Q: The target is a PUA-like domain-containing protein from Pezizomycotina, possibly just one domain of it: MEKSTSHIFMSIKPEHIQNIASRSKNHEYRTYLLPPTITHIWFYTTSPIKRIEYVARISPGKVPGEVSDDGGIGNAEFNAGLKQSKYGYEILVLWKLKMSVSLEMALVEGFLKGAPQKYCWVSSDFLQRFRLDGQDLVFSVDG

The starting design is a 64-residue minibinder: DEEEDLAYNLLYKRAVELMKEKGLSFKAAFAKAVKQMGIKLDPDEYDELVDVLRDWYEVERRLQ

Predicted structure:
Amino acid sequence: MEKSTSHIFMSIKPEHIQNIASRSKNHEYRTYLLPPTITHIWFYTTSPIKRIEYVARISPGKVPGEVSDDGGIGNAEFNAGLKQSKYGYEILVLWKLKMSVSLEMALVEGFLKGAPQKYCWVSSDFLQRFRLDGQDLVFSVDG
Amino acid sequence: DEEEDLAYNLLYKRAVELMKEKGLSFKAAFAKAVKQMGIKLDPDEYDELVDVLRDWYEVERRLQ
């Protein structure tokens, strides 16, 4: 199955993705640097949801001091070096899937082998079936 | 899968061992394994990872 070099799956807690959707959280923090070719994250929302519900366009990885000091959840702590996470990824655009994809469907279809432990590459088949231009825009930082 | 972390896979295996050895829930076994292995995570990342690895356990048990 052919894999994208720019789209990944990544796990996120229900509270965190809801905070992103409400814009109270504007960065996602991880201990690892994503390859710079990665531009989009398809978020798998963990238990109790267990579904791919949102997709985001992201910035490249930022280090402490590069994240906006705007009151976004985690930003000040990250910039102060208080987090174990070494990189922050700004959520530039967020879409909600019109039809979320359950973990069970993702396993049956071969889109996932399990919940993403870190990240994994999205297949071209998935992208053809769940086209980004068919999803509901939640926000864009450019308008 | 290249996206999997070797340390997280070892953490998963250790947690499953502890469940069997001590009769712990996955959450309790995960907590003990994280401490034994010296893995440091922010609280939100910790809570996320335990749910992720518990989901792996549930899937593997169903496929046996």

Where do they meet?

A: The binder's third helix lies against target Lys13, Arg30, Lys50 and the loop around Ala115, while its acidic N-terminus reaches target Lys118, Cys120 and Trp121. All structures and binding outcomes here are computed, not measured.

Q: The first candidate makes V52S and V59A. Val52 touches target Ala115 and Gln117, and Val59 touches target Leu107. What happens to engagement?

A: It is predicted to strengthen, so this becomes the working design. Ser52 now meets target Pro116, and Ala59 meets target Leu103 and Glu104. Smaller side chains may seat the helix better, though neither change is isolated.

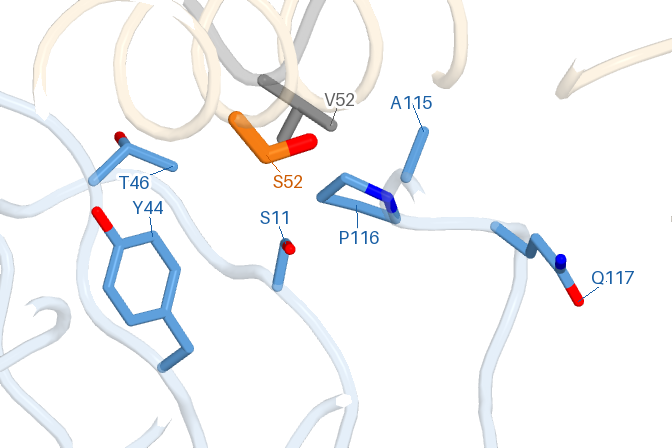
V52S, with the old side chain gray, the new one orange, and target residues including Ala115 and Pro116 blue. The close-ups each come from a single predicted structure, whose polar contacts are dashed; only those that persist from model to model count as bonds in the text.

Q: Asp5 rests on target Gln117, and Leu63 on target Glu104, Leu107 and Val108. If I introduce D5H and L63K, does binding go down?

A: Yes, predicted binding drops. His5 hydrogen-bonds to target Gln117, but Lys63 keeps only target Leu107. A charged side chain may suit that largely hydrophobic patch less well.

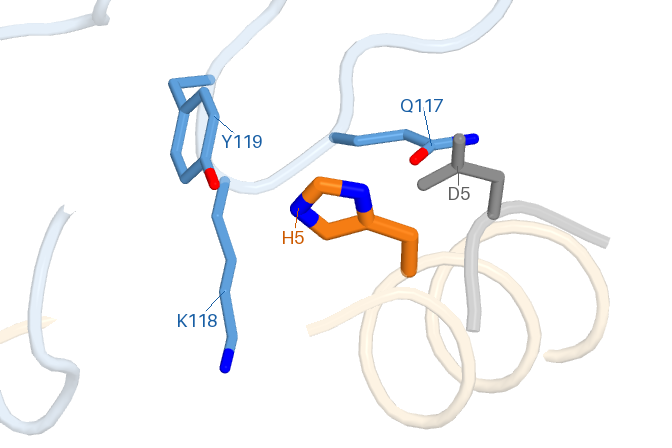
D5H beside target Gln117, Lys118 and Tyr119.

Q: Do D5E, N9D, Y12F and W56N give the target a stronger partner? Asp5 touches target Gln117, Tyr12 touches target Ala115, and Asn9 grazes both. Trp56 covers target Leu103, Leu107 and Leu112 through Pro116.

A: No, a far weaker one is predicted. Glu5, Asp9 and Phe12 find no lasting contact, while Asn56 meets target Gly114 and bonds to target Ala115's backbone. The combined loss of packing may be responsible.

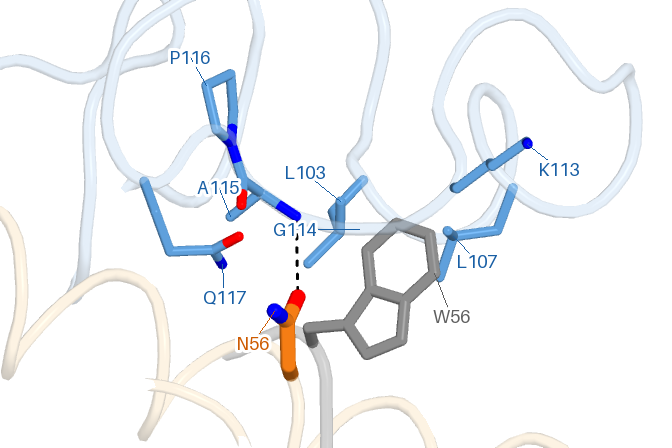
W56N near target Leu103, Leu107 and Ala115.

Q: Predict the consequence of E4W and D44P. Glu4 forms a salt bridge with target Lys118, and Asp44 brushes target Gln84 and Ser85.

A: Weaker engagement is expected. Trp4 leans on target Lys118 without the charge pairing, Pro44 has no stable partner, and binder Tyr12 leaves target Ala115. The new packing seems not to repay those losses.

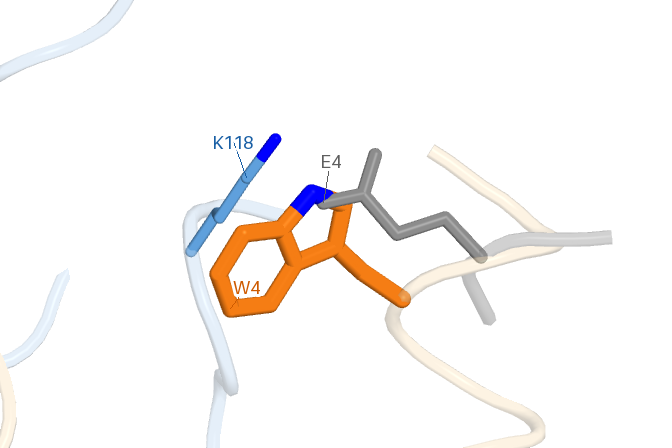
E4W beside target Lys118.

Q: Does binding fall with E4D, D47S, E48Y and L53F? Glu4 pairs with target Lys118, and Asp47 grazes target Lys13. Glu48 pairs with target Arg30 and contacts target Ile12, Lys13 and His16. Leu53 touches target Ala115 and Pro116.

A: Yes, it falls in the prediction. Asp4 keeps its bridge, Ser47 bonds to target Lys13, Tyr48 bonds to target His16 and Glu28, and Phe53 retains only target Ala115. The new bonds may not offset losing the bridge to target Arg30 and binder Glu45's hold on target Thr31.

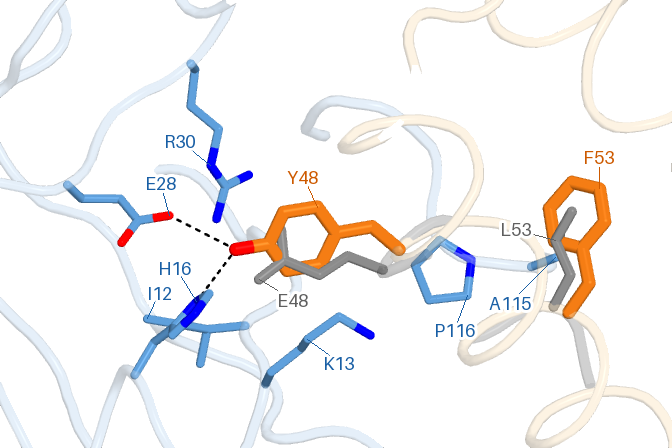
E48Y and L53F with target His16, Glu28, Arg30 and Ala115.

Q: Would E4W, E45D, E48D and W56N make a stronger partner? Glu4 and Glu48 pair with target Lys118 and Arg30, Glu45 bonds to target Thr31, and Trp56 spans target Leu103, Leu107 and the Ala115 loop.

A: Yes, a stronger one is predicted, and all four changes enter the working design. The pose shifts, and Trp4 lies against target Lys113, Gly114, Gln117 and Cys120. Asp45 and Asp48 keep target Thr31 and Arg30, and Asn56 bonds to target Ala115's backbone. E4W and W56N each appear in an earlier losing candidate, so context seems to matter: shrinking binder residue 56 may free loop surface for Trp4.

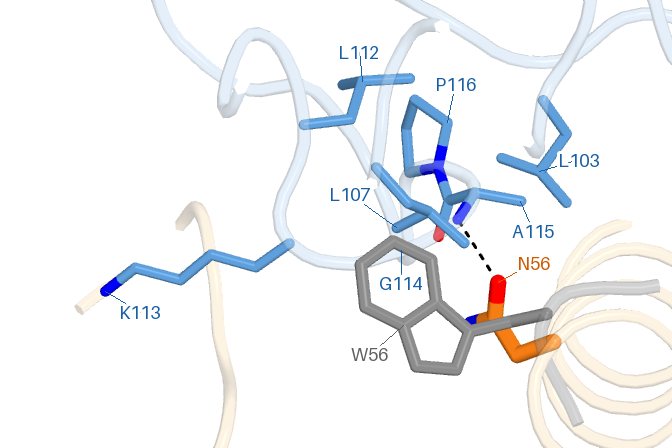
W56N with target Leu103, Leu107 and Leu112 through Pro116.

Q: What should P43D and N56W do to engagement? Pro43 touches target Gln84, and Asn56 bonds to target Ala115's backbone.

A: It is predicted to be far weaker. Asp43's backbone bonds to target Gln84, and Trp56 lies along target Gly114 through Pro116 without a hydrogen bond. Binder Glu2 and Glu3 lose contacts, perhaps because two tryptophans compete for one loop.

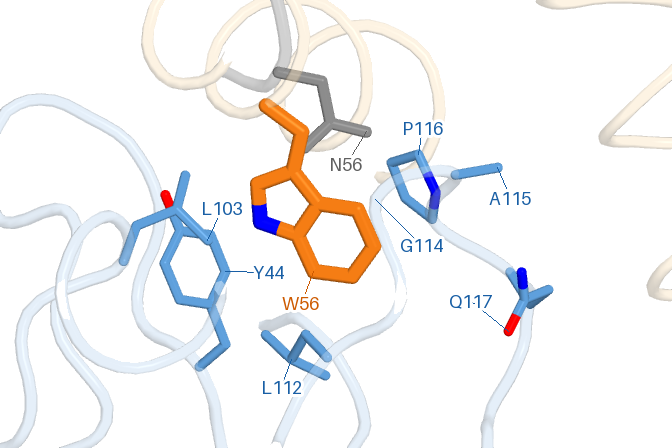
N56W beside target Gly114, Ala115 and Pro116.

Q: If I introduce W4S, D47Y, D51Q and N56L, does binding go down? Trp4 and Asn56 hold the target loop around Gly114, while Asp47 and Asp51 pair with target Lys13.

A: Yes, predicted binding drops sharply. The binder cannot be placed reliably, so new contacts are unknown. Removing aromatic packing and both salt bridges together is a plausible cause.

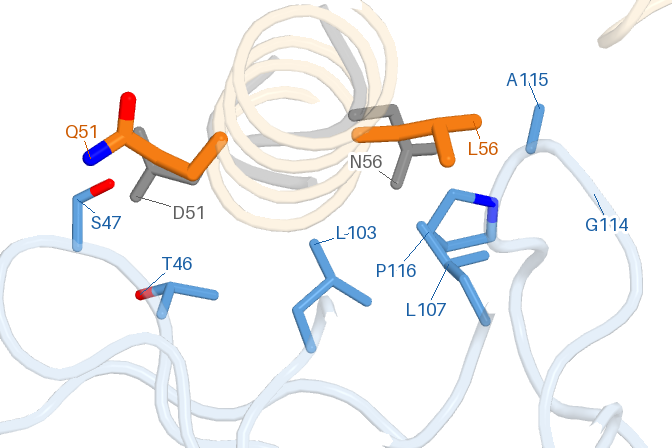
N56L and D51Q near target Thr46, Gly114 and Ala115.

Q: Do D47N, D48I, S52D and A59L yield a stronger partner? Asp47 and Asp48 pair with target Lys13 and Arg30, Ser52 bonds to target Ser11 and Pro116's backbone, and Ala59 touches target Leu103.

A: No, the modelled partner is much weaker. It sits differently, with none of the new residues in lasting contact. Lost salt bridges and a charge in Ser52's snug site could both contribute.

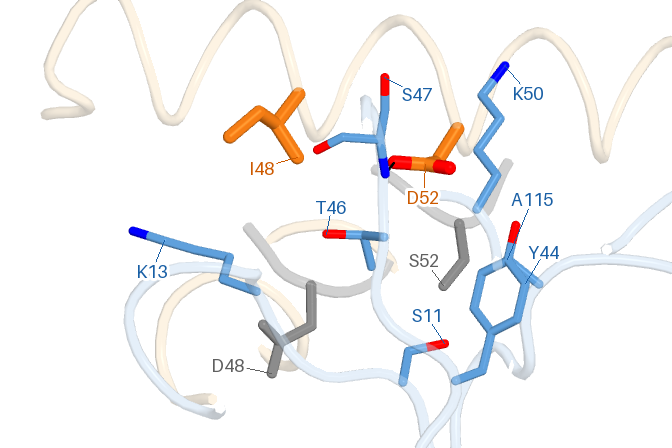
S52D and D48I near target Ser11, Lys13 and Tyr44.

Q: Predict the effect of E2K, D42L, E58D and L63K. Glu2 and Glu58 pair with target Lys118 and Lys50, Asp42 grazes target Thr31 and Gln84, and Leu63 touches target Glu104 and Leu107.

A: Far weaker engagement is expected. Asp58 keeps its bridge, but Lys2, Leu42 and Lys63 hold nothing steadily, and binder Glu3 leaves target Cys120 and Trp121. Reversing the charge near target Lys118 may dislodge the binder's N-terminus.

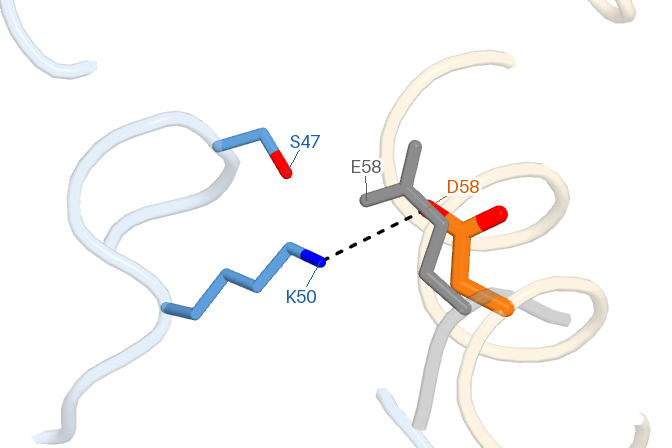
E58D beside target Ser47 and Lys50.

Q: Asp45 bonds to target Thr31, and Asp51 pairs with target Lys13 and touches target Thr46. Do D45I and D51F lower binding?

A: Yes, predicted binding falls steeply, with no dependable arrangement to inspect. Hydrophobic side chains cannot supply that hydrogen bond or salt bridge, which probably matters on this polar surface.

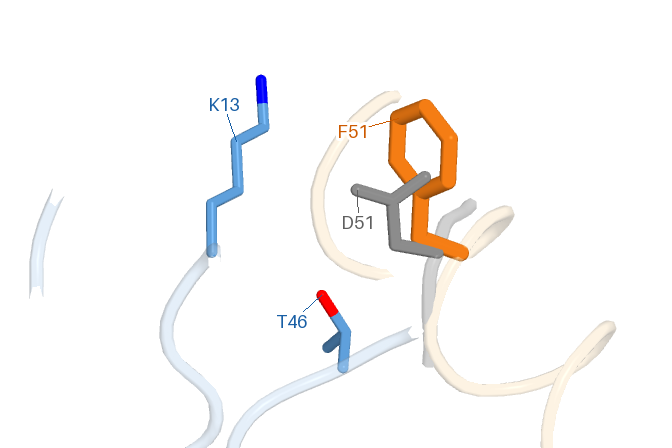
D51F beside target Lys13 and Thr46.

Q: Does the target get a stronger partner from W4E, D5E, D48I and S52F? Trp4 and Asp5 contact the target loop around Gln117, Asp48 pairs with target Arg30, and Ser52 bonds to target Ser11 and Pro116.

A: No, a far weaker one is computed, and its position is uncertain. The changes remove aromatic packing and a salt bridge, and phenylalanine may be too bulky for Ser52's site.

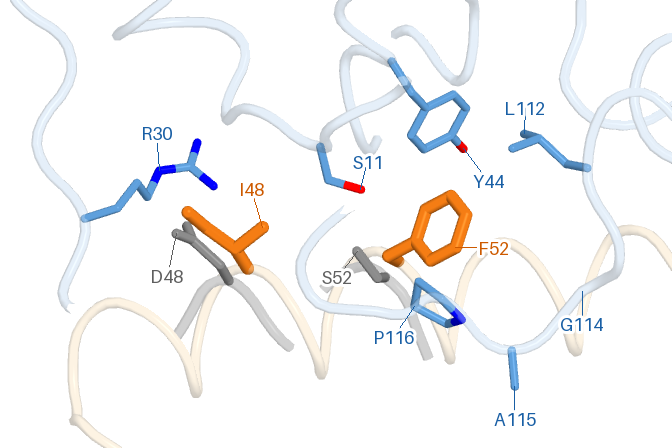
S52F and D48I near target Ser11, Arg30 and Pro116.

Q: What follows from N9D, K13I, D45E and S52F? Asn9 bonds to target Gln117, Asp45 to target Thr31, and Ser52 to target Ser11 and Pro116. The binder's own Lys13 has no regular target contact.

A: Much weaker engagement is predicted, without a trustworthy pose. Earlier working designs tolerate Glu45, so crowding by Phe52 or the new charge of Asp9 are likelier suspects.

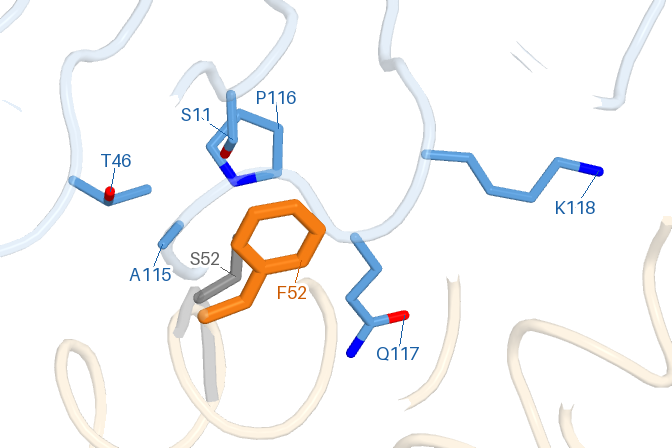
S52F among target Ser11, Ala115 and Pro116.

Q: Asp5's backbone bonds to target Gln117, and Tyr8 rests on target Gln117 and Lys118. With D5N and Y8L, does binding decline?

A: Yes, it is predicted to decline greatly, leaving the new contacts unresolved. Losing an aromatic ring and a negative charge near target Lys118 may loosen this end of the binder.

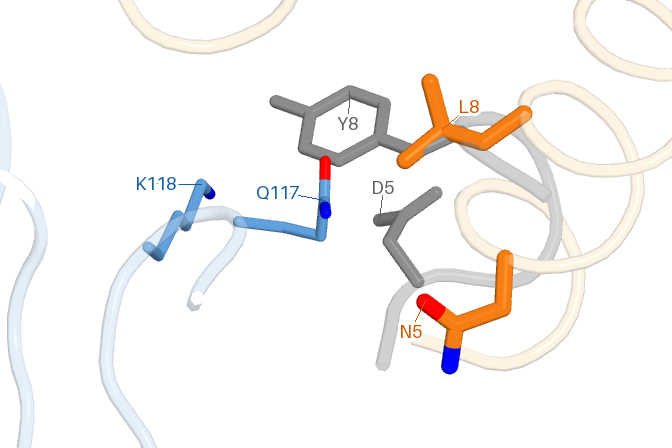
Y8L and D5N beside target Gln117 and Lys118.

Q: Would S25D and I39M make a stronger partner? Ser25 and Ile39 lie in binder loops, neither in sustained contact with the target.

A: Yes, a stronger one is predicted, and it becomes the working design. Asp25 and Met39 also stay off the target. Binder Trp4 gains target Ala115 and binder Tyr8 loses target Lys118, but the contacts do not clearly explain the gain.

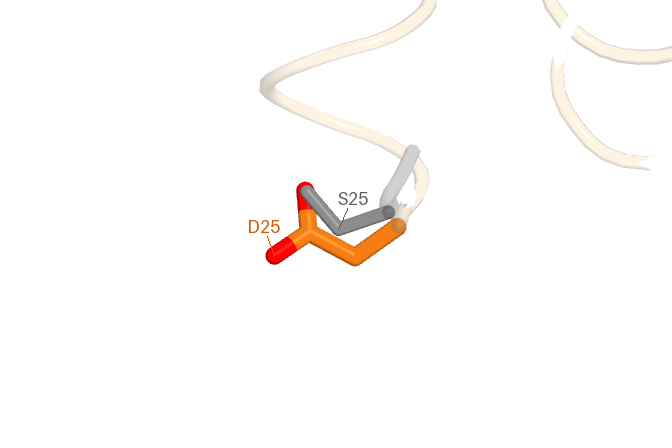
S25D, with no target residue near enough to draw.

Q: Predict the consequence of E3R and R62K. Glu3 touches target Cys120 and bonds to target Trp121's backbone. Arg62 pairs with target Glu104, close to target Lys50.

A: Engagement is expected to be far weaker. Lys62 keeps the salt bridge, but Arg3 disengages, and binder Trp4 loses target Lys113 and Gly114. That suggests trouble at the N-terminus, though E3R is not tested alone.

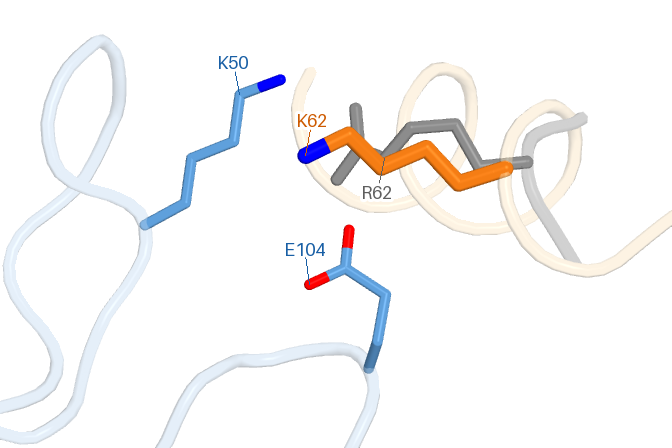
R62K with target Lys50 and Glu104.

Q: Leu49 touches target Gln117, and Glu58 pairs with target Lys50. If I introduce L49Y and E58P, does binding go down?

A: Yes, predicted binding drops heavily, and no reliable pose emerges. Proline removes the charge and may distort the third helix, while tyrosine may crowd the interface.

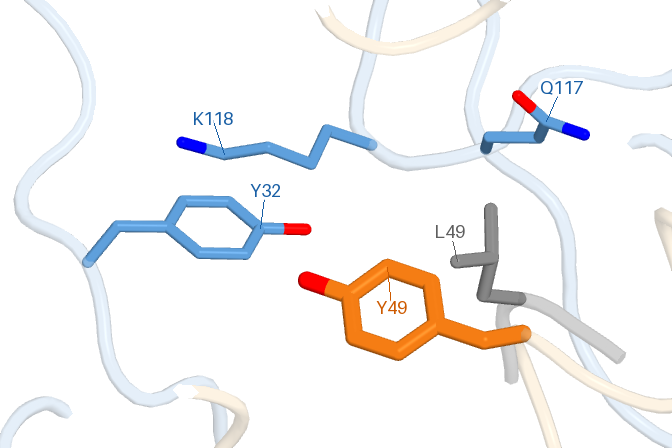
L49Y near target Tyr32, Gln117 and Lys118.

Q: Do E3F and P43T give a stronger partner? Glu3 holds target Cys120 and Trp121, and Pro43 touches target Gln84.

A: No, a much weaker one is predicted. Thr43's backbone bonds to target Gln84, but Phe3 finds no stable partner, and binder Glu2 and Trp4 lose contacts. Either change could be unsettling the N-terminus.

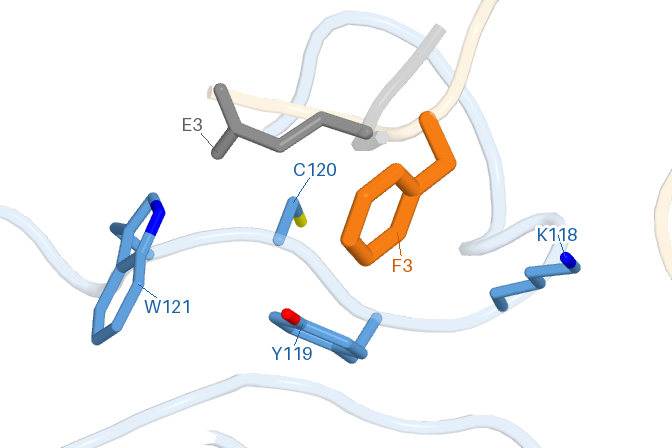
E3F near target Lys118, Cys120 and Trp121.

Q: Which design comes out best overall?

A: The working design carrying E4W, S25D, I39M, E45D, E48D, V52S, W56N and V59A. It is predicted to bind far better than the start, with a confidently modelled interface. Its sequence is: DEEWDLAYNLLYKRAVELMKEKGLDFKAAFAKAVKQMGMKLDPDDYDDLVDSLRDNYEAERRLQ

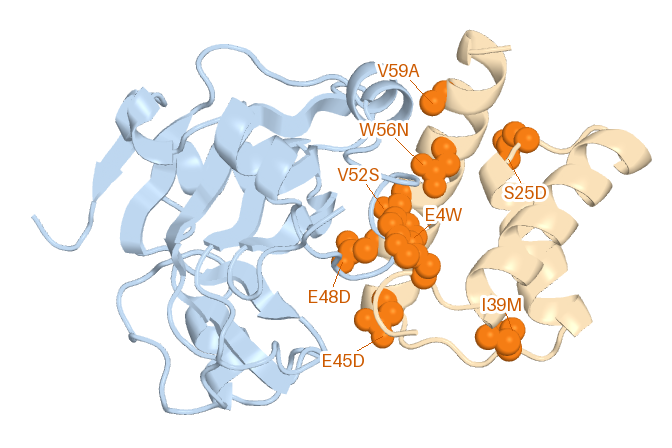
The final complex, with the target pale blue, the binder pale orange, and side chains that differ from the start as orange spheres.

Q: What does this target want from a binder?

A: The predictions favor an acidic third helix, with Asp47 and Asp51 facing target Lys13, Asp48 facing target Arg30, and Glu58 facing target Lys50. Asp45 adds hydrogen bonding to target Thr31, and Asp55 to target Tyr44 and Ser47. Further along, small Ala59 and hydrophobic Leu63 suit the target helix around Glu104.

At the target's Ala115 loop, they favor compact, polar Ser52 and Asn56 bonding to the backbone, combined with aromatic Trp4. Beside it, acidic Glu2 and Glu3 hold target Lys118 and Trp121.

They disfavor positive charges at binder positions 2, 3 and 63, hydrophobic replacements for the helix's aspartates, bulk or charge at 52, proline at 58, and replacing Pro43. Because every candidate combines changes, each single-position preference remains an inference.